The starting design is a 94-residue minibinder that rests its first and fourth helices against the strands of its target, a PqqD family protein from Thermomonas sp., while its N-terminal segment reaches toward the target's helices. All structures and binding outcomes here come from computational prediction, not measurement.

Target sequence: MEHRRLRRSPDALATQVDGDIMMLVLSTGMYHSLSGVAARIWEVLETPSTLDEISARIAEEYGVSLEQCRMDTQAFLADLSRAGLVDDFA

Starting design: MSSEEYLRPIETEEFKRNFIRSLYRELRREIPSEELDPYREVMEREDAPLPELARAAYSFLRRLEELGLADSEEARTAVELLRRFLERFFPEFR

In silico complex, binder last:
């Protein structure tokens, strides 16, 4: 995961509503919403990014330790991948 | 952070009402046409019954299509999200 470049899945439709992100995974028909830091990570993924790139940006923006941020971000990205919201770019 | 805190399931009646209402509000921001004003009363009533919201949302989408008003990519995405949501959870009101 840490060396993979992840992207928003083309199978995910998303729009921003009142600071949240409303999402549908087309192949599964499952709906999701993201808020707070999770919504910010989704915004960063407008550009395909690695775990380290995402974690560094989020840790800097929120003023938190990079190591804890990396662990939390890795777990979150794994959840997004399992839900079909992100996949590998390269 | 865990998926339970930020990847919320949308199975509850309250979440479904909020999903419909939120997409309606987004579309009204993108499309301020007074032709769409008749849907506001139902959509903005806090305790509107979910079947009533779903029926109003179907009519709202039909009206958008009739008028050809959803031109931006954001509006088209919101329309597609709402339409697919209604078809999945309220196909009986199509």
């Amino acid at each position: 995961m840490e060396h993979r470049r992840l992207r928003r899945s083309p199978d995910a439709l998303a729009t921003q509503v009142d600071g949240d992100i409303m999402m549908l995974v087309l192949s599964t028909g499952m709906y999701h919403s993201l808020s707070g830091v999770a919504a910010r990570i989704w915004e960063v993924l407008e550009t395909p990014s690695t775990l380290d790139e995402i974690s560094a940006r989020i840790a800097e923006e929120y003023g938190v330790s990079l190591e804890q941020c990396r662990m939390d971000t890795q777990a979150f990205l794994a959840d997004l991948s399992r839900a079909g919201l992100v996949d590998d770019f390269a | 952070m865990s998926s339970e805190e930020y990847l919320r399931p949308i199975e509850t009646e309250e979440f479904k009402r909020n999903f419909i209402r939120s997409l309606y509000r987004e579309l009204r921001r993108e499309i301020p046409s007074e032709e769409l004003d008749p849907y506001r009363e139902v959509m903005e009533r806090e305790d509107a019954p979910l079947p009533e919201l779903a029926r109003a949302a179907y009519s709202f989408l039909r009206r958008l299509e009739e008028l050809g008003l959803a031109d931006s990519e954001e509006a088209r995405t919101a329309v597609e999200l709402l339409r697919r949501f209604l078809e999945r959870f309220f196909p009986e009101f199509r």

On the binder's fourth helix, Leu81 nestles among target Leu13, Ala14, Thr15 and Leu24. Binder Ile10, Phe19, Phe85 and Phe89 gather around target Tyr31, and binder Arg29 forms a salt bridge with target Asp18.

## Step 1: F19V

Will F19V let the binder engage the target more strongly?

Prediction: No, less strongly. Phe19, on the binder's first helix, lies against target Met22 and Tyr31. With valine, no reliable binding pose emerges, perhaps because the short side chain cannot fill the space the ring occupied.

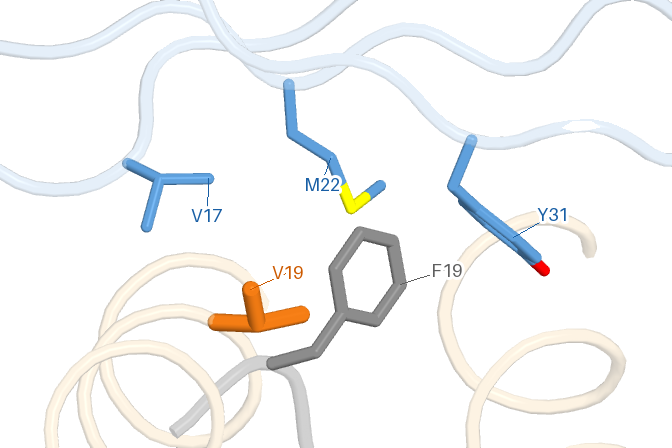
F19V beside target Val17, Met22 and Tyr31, with the old side chain gray, the new one orange and target residues blue. Here and below, any dashes link polar atoms that lie close in one sampled model; a bond that most other predictions lack is treated as absent in the text.

## Step 2: F19Y

Should I prioritize F19Y when choosing which binders to make?

Prediction: No, deprioritize it; predicted binding falls. Tyrosine keeps the ring, yet the binder's placement again becomes uncertain. Taken with valine, this suggests that target Met22 and Tyr31 prefer a large nonpolar partner without a hydroxyl.

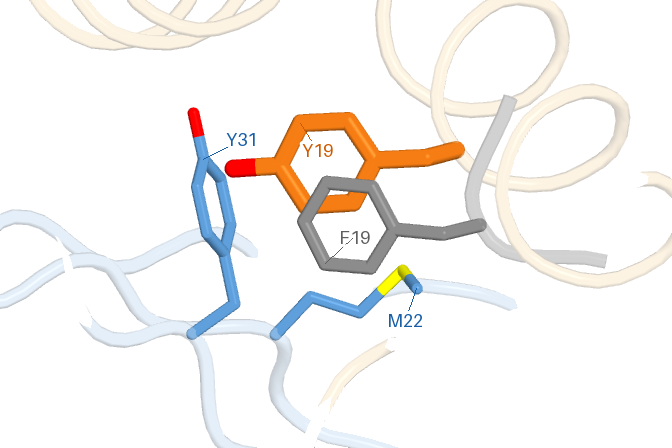
F19Y with target Met22 and Tyr31.

## Step 3: R88Q

Does R88Q render the binder less effective at binding the target?

Prediction: No; it is modelled as about equally effective. On the fourth helix, glutamine preserves arginine's hydrogen bond to the backbone of target Gly29, so the charge appears dispensable. It also touches target Tyr31, while binder Phe15 and Glu26 reach target Ser33 and Val17 respectively, without net benefit. The edit is not kept.

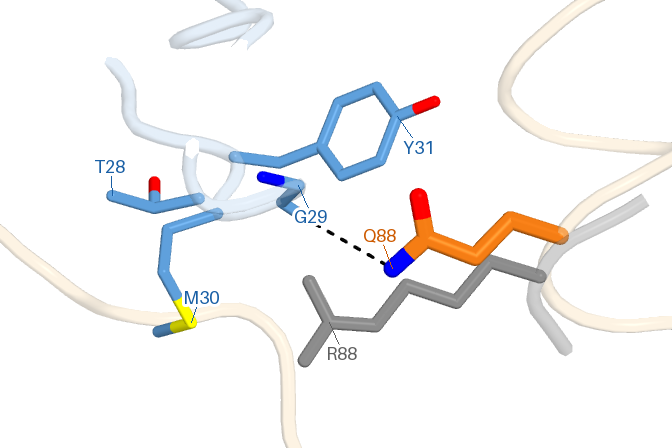
R88Q near target Thr28, Gly29, Met30 and Tyr31.

## Step 4: L81V/F89Y

Is L81V/F89Y an upgrade over the best design so far for binding?

Prediction: No, it's a predicted downgrade. Both edits fall on the fourth helix, where Leu81 covers the patch around target Leu13 and Phe89 meets target Tyr31. The variant has no dependable pose. Either lost bulk or the added hydroxyl could be responsible.

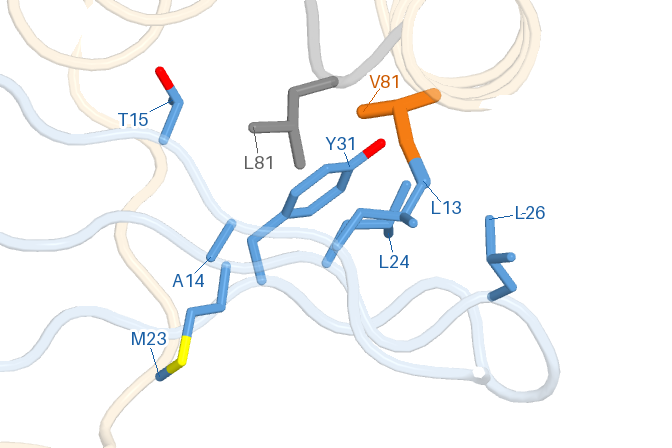
L81V among target Leu13, Ala14, Thr15, Leu24 and Tyr31.

## Step 5: Y6F/F19Y

What is the expected affinity change for the Y6F/F19Y variant?

Prediction: A decrease. Beforehand, Tyr6 in the binder's N-terminal loop touches target Ala38, and Phe19 meets target Met22 and Tyr31. Afterward, the binder cannot be placed with confidence. F19Y does this alone, so little is learned about Y6F.

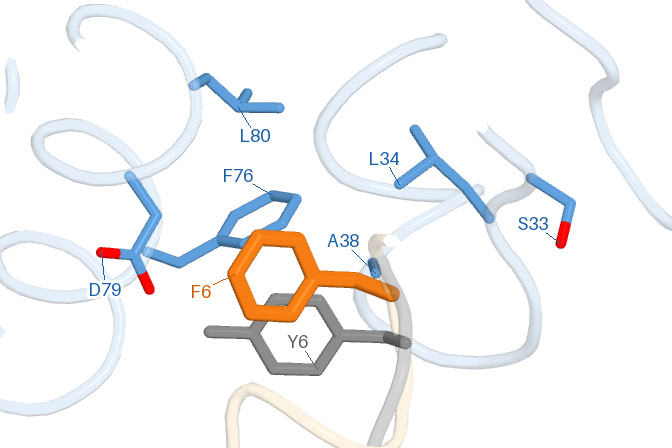
Y6F with target Ser33, Leu34, Ala38 and Phe76.

## Step 6: Y6F/R29E

True or false: compared with the best design so far, Y6F/R29E changes binding to the target very little.

Prediction: False; modelled binding deteriorates. Glutamate replaces the first-helix arginine that pairs with target Asp18, and the pose becomes uncertain. Turning attraction into repulsion is a plausible cause, though the hydroxyl removed near target Ala38 may also matter.

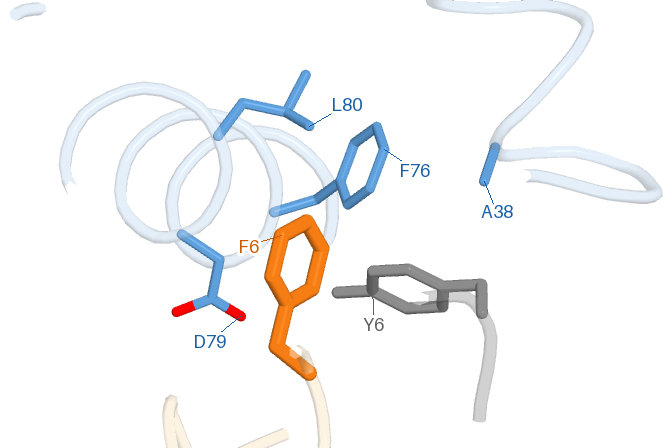
Y6F laid onto the earlier pose, near target Ala38, Phe76, Asp79 and Leu80.

## Step 7: R8E

Will R8E let the binder engage the target more strongly?

Prediction: No, about as strongly. Whether arginine or glutamate, this residue on the binder's first strand only grazes target Tyr31 and His32, which probably explains why reversing its charge matters so little. The starting design remains the best so far.

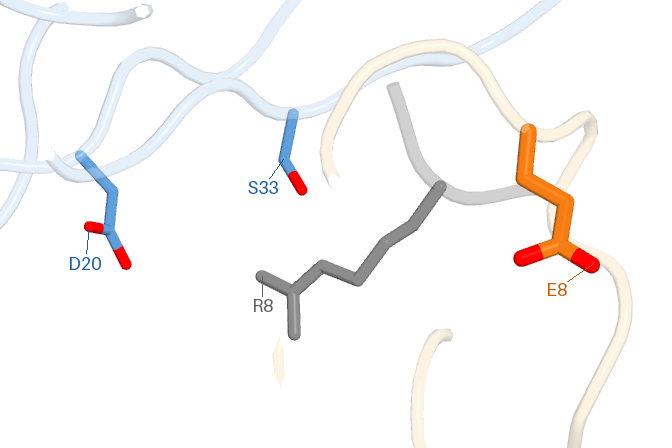
R8E beside target Asp20 and Ser33.

## Step 8: F15D/L81I

Should I prioritize F15D/L81I when choosing which binders to make?

Prediction: Yes, prioritize it; predicted binding rises sharply. Binder Ile81 keeps hold of target Leu13, Ala14 and Thr15 but leaves Leu24. Position 15, on the first helix, has no stable target contact before or after.

Elsewhere, binder Tyr6 and Arg8 gain backbone-to-backbone hydrogen bonds with target Ser35 and Ser33 respectively, and binder Leu7 settles against target Leu34. This resembles a strand joining the edge of a sheet and may explain the gain, although neither edit can be credited separately. Both are carried forward.

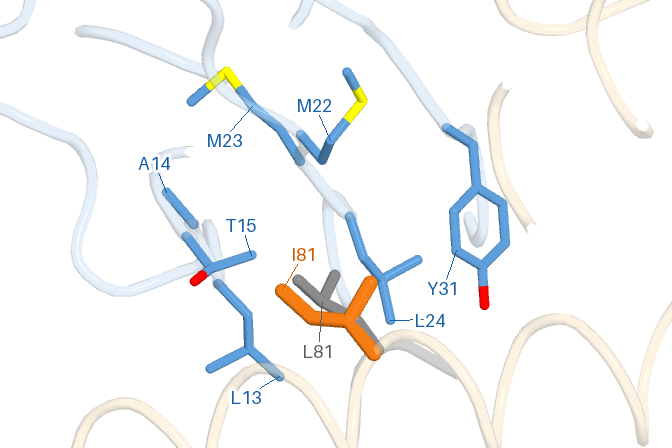
L81I among target Leu13, Ala14, Thr15, Met22, Leu24 and Tyr31.

## Step 9: L7F

Does L7F render the binder less effective at binding the target?

Prediction: No; it is expected to be about equally effective. On the binder's strand, Leu7 already touches target His32, Leu34, Asp79 and Leu80. Phenylalanine also reaches target Phe76, Ala83 and Leu85, but leucine seems to fill this largely hydrophobic site adequately, and it stays.

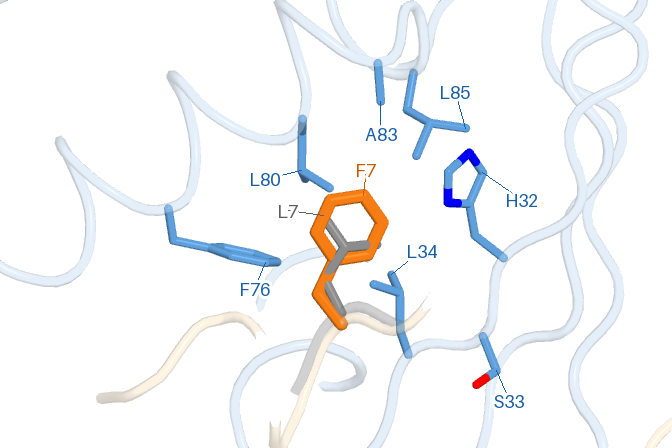
L7F amid target His32, Leu34, Phe76, Leu80, Ala83 and Leu85.

## Step 10: A78E

Is A78E an upgrade over the best design so far for binding?

Prediction: No, it's modelled as a sideways move. On the fourth helix, glutamate retains alanine's contact with target Thr15 and adds a hydrogen bond to it. Meanwhile binder Glu26 approaches the similarly charged target Asp18, possibly offsetting any benefit. Alanine is retained.

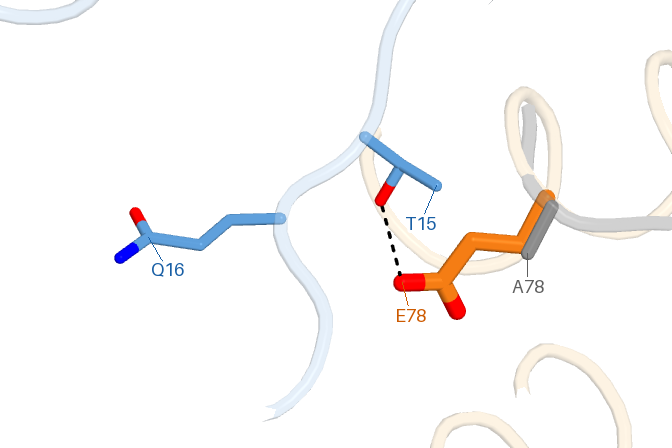
A78E next to target Thr15 and Gln16.

## Step 11: E74N

What is the expected affinity change for the E74N variant?

Prediction: An increase. Glu74, on the fourth helix, merely brushes target Thr15. Asparagine sits against it and hydrogen-bonds with both Thr15 and the backbone of target Gln16. A short amide that can donate as well as accept probably suits this stretch of strand. Binder Glu26 also gains contact with target Gln16, and binder Ile81 with target Tyr31. E74N is carried forward.

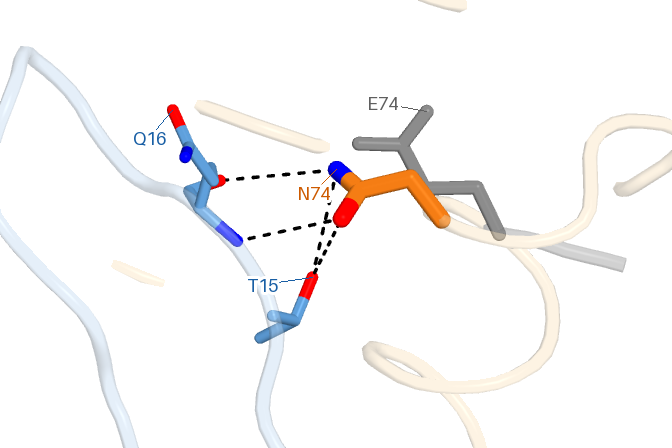
E74N with target Thr15 and Gln16.

## Step 12: Y6F/I10L

True or false: compared with the best design so far, Y6F/I10L changes binding to the target very little.

Prediction: False; computed binding deteriorates. Binder residue 6 loses its backbone bond to target Ser35 and shifts from target Gly36 and Phe76 to Ala38. Binder residue 10 still touches target Tyr31 but gives up their backbone pairing and its contact with target His32. Binder Glu5 also releases target Ser35, and binder Ile81 leaves target Tyr31. The loops flanking the binder's strand appear to loosen, through either edit or both.

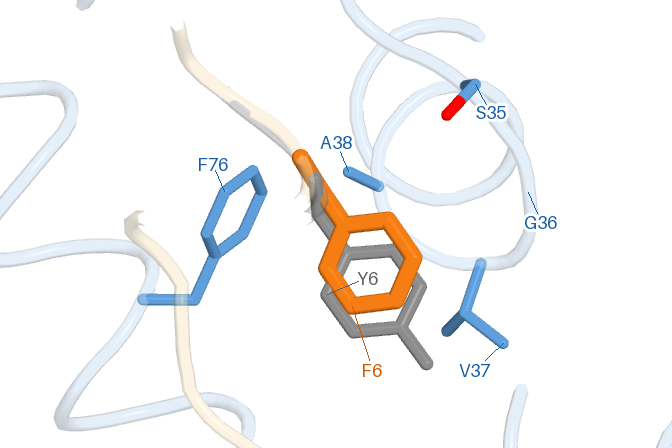
Y6F near target Ser35, Gly36, Ala38 and Phe76.

## Step 13: E11D/I81V

Will E11D/I81V let the binder engage the target more strongly?

Prediction: No, less strongly. Binder loop position 11 has no lasting target contact in either form. At 81, valine keeps target Leu13 but loses Ala14, Thr15 and Tyr31, and binder Glu80 slips off target Leu13. New contacts from binder Met1 to target Val37 and Asp72 do not compensate. The smaller side chain at 81 is the likelier cause, though it is not tested alone.

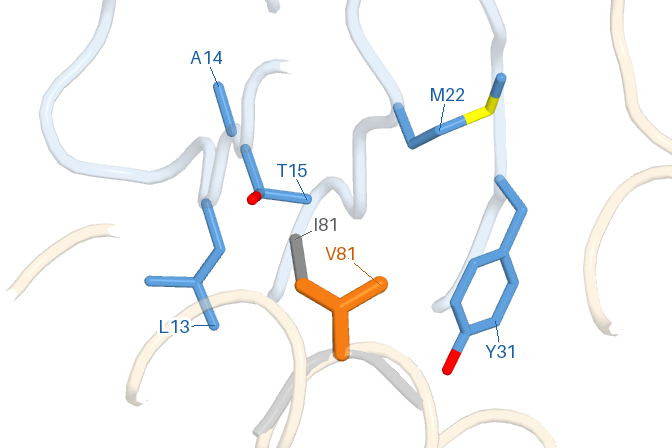
I81V facing target Leu13, Ala14, Thr15, Met22 and Tyr31.

## Step 14: F85Y

Should I prioritize F85Y when choosing which binders to make?

Prediction: No, deprioritize it; predicted binding falls steeply. This fourth-helix residue keeps its packing and backbone hydrogen bond with target Tyr31, so its own contacts do not explain the drop. Elsewhere, binder Glu5 loses its bond to target Ser35, and binder Asn74 and Ile81 lose packing against target Thr15 and Tyr31 respectively. The hydroxyl may nudge the wider interface out of alignment.

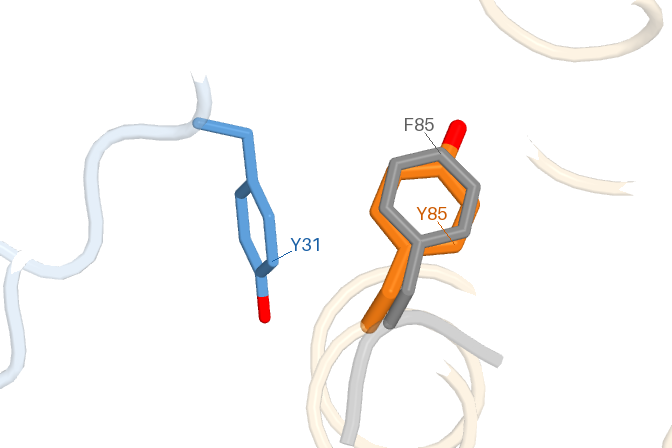
F85Y beside target Tyr31.

## Step 15: I81E

Does I81E render the binder less effective at binding the target?

Prediction: Yes, it is modelled as far less effective. Binder Ile81 lies against target Leu13, Ala14, Thr15 and Tyr31, and glutamate leaves no trustworthy pose. Burying a charge in this mostly nonpolar patch is probably too costly.

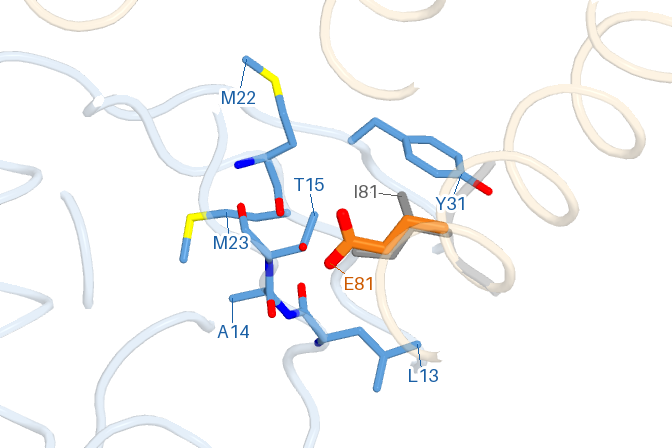
I81E laid onto the earlier pose, among target Leu13, Ala14, Thr15 and Tyr31.

## Step 16: A70E

Is A70E an upgrade over the best design so far for binding?

Prediction: Yes, it's a predicted upgrade. Neither alanine nor glutamate at this binder loop position makes sustained contact with the target, although binder Thr77 now meets target Ala14. The effect may be indirect, and the contacts leave its cause unclear. A70E is carried forward.

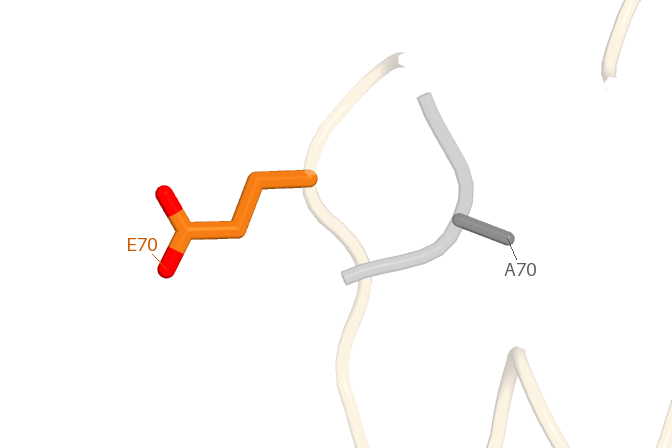
A70E with the old binder laid onto the new pose and no target residue close enough to draw.

## Step 17: Y6F/P9H

What is the expected affinity change for the Y6F/P9H variant?

Prediction: A large decrease. Before the edits, binder Tyr6 pairs with the backbone of target Ser35 and touches Gly36, while Pro9 on the binder's strand skims target Tyr31 and His32. Afterward, no convincing pose remains. Proline's rigidity may help shape this segment, but its loss cannot be separated from Y6F.

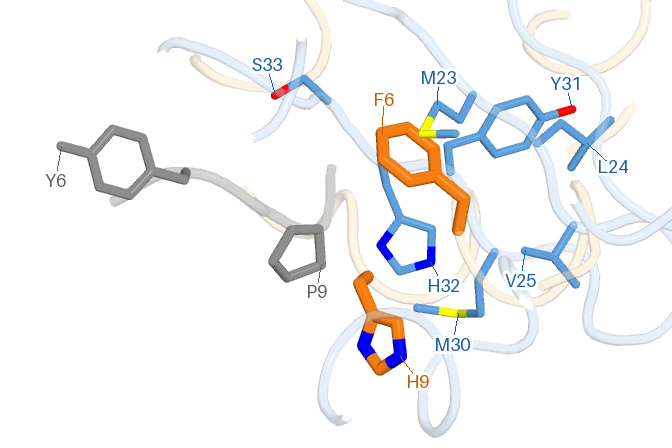
Y6F/P9H laid onto the earlier pose, near target Met30, Tyr31, His32 and Ser33.

## Step 18: I10Y/T77W

True or false: compared with the best design so far, I10Y/T77W changes binding to the target very little.

Prediction: False; predicted binding deteriorates greatly. Binder Tyr10 still touches target Tyr31 and His32 and adds a hydrogen bond to target Ser33, but the backbone pairing at binder positions 6, 8 and 10 disappears. On the fourth helix, residue 77 trades target Ala14 and Thr15 for Leu13, and Ile81 parts from target Tyr31. Binder Ser22 and Arg88 newly rest against target Met22 and Gly29 respectively. One or both bulky rings may push the binder out of position.

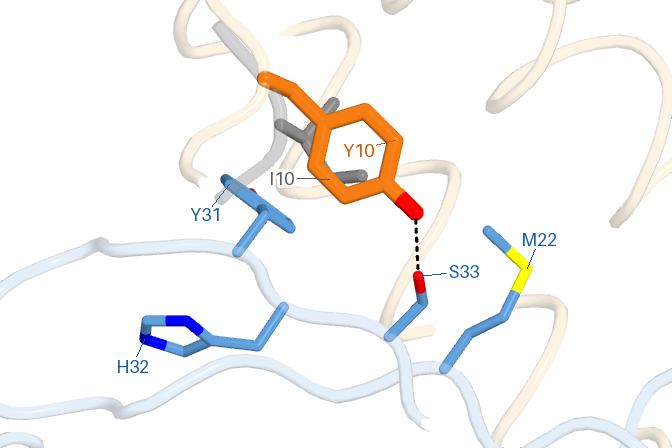
I10Y with target Met22, Tyr31, His32 and Ser33.

## What this target wants

The best design overall carries F15D/A70E/E74N/L81I. It has a confidently modelled interface and is predicted to bind far better than the starting design.

Final design: MSSEEYLRPIETEEDKRNFIRSLYRELRREIPSEELDPYREVMEREDAPLPELARAAYSFLRRLEELGLEDSENARTAVEILRRFLERFFPEFR

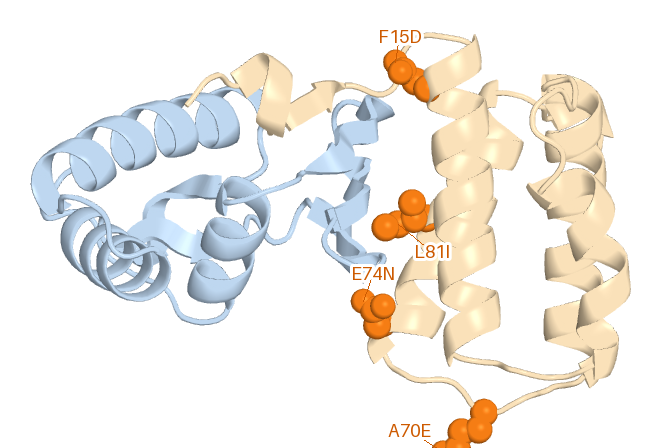
The whole final complex, with the target pale blue, the binder pale orange and the side chains changed by F15D/A70E/E74N/L81I as orange spheres.

The predictions favor a binder whose Tyr6, Arg8 and Ile10 pair backbone to backbone with target Ser35, Ser33 and Tyr31, with leucine or phenylalanine at binder position 7 lying against target Leu34 and Leu80. They also favor nonpolar side chains around target Tyr31: phenylalanine at binder positions 19 and 85, and isoleucine at 81, which arrives together with Asp15. Beside target Thr15 and Gln16, they prefer the small neutral amide of binder Asn74. Binder Glu70 helps for less evident reasons.

The predictions argue against adding a hydroxyl at binder position 19 or 85, shrinking 19, or placing an acid at 81. Valine at 81, glutamate at 29, tryptophan at 77 and the edits at 6, 9 and 10 also merit caution, although they appear only in paired edits. Extra contacts alone, as at 7, 78 and 88, do not ensure stronger predicted binding.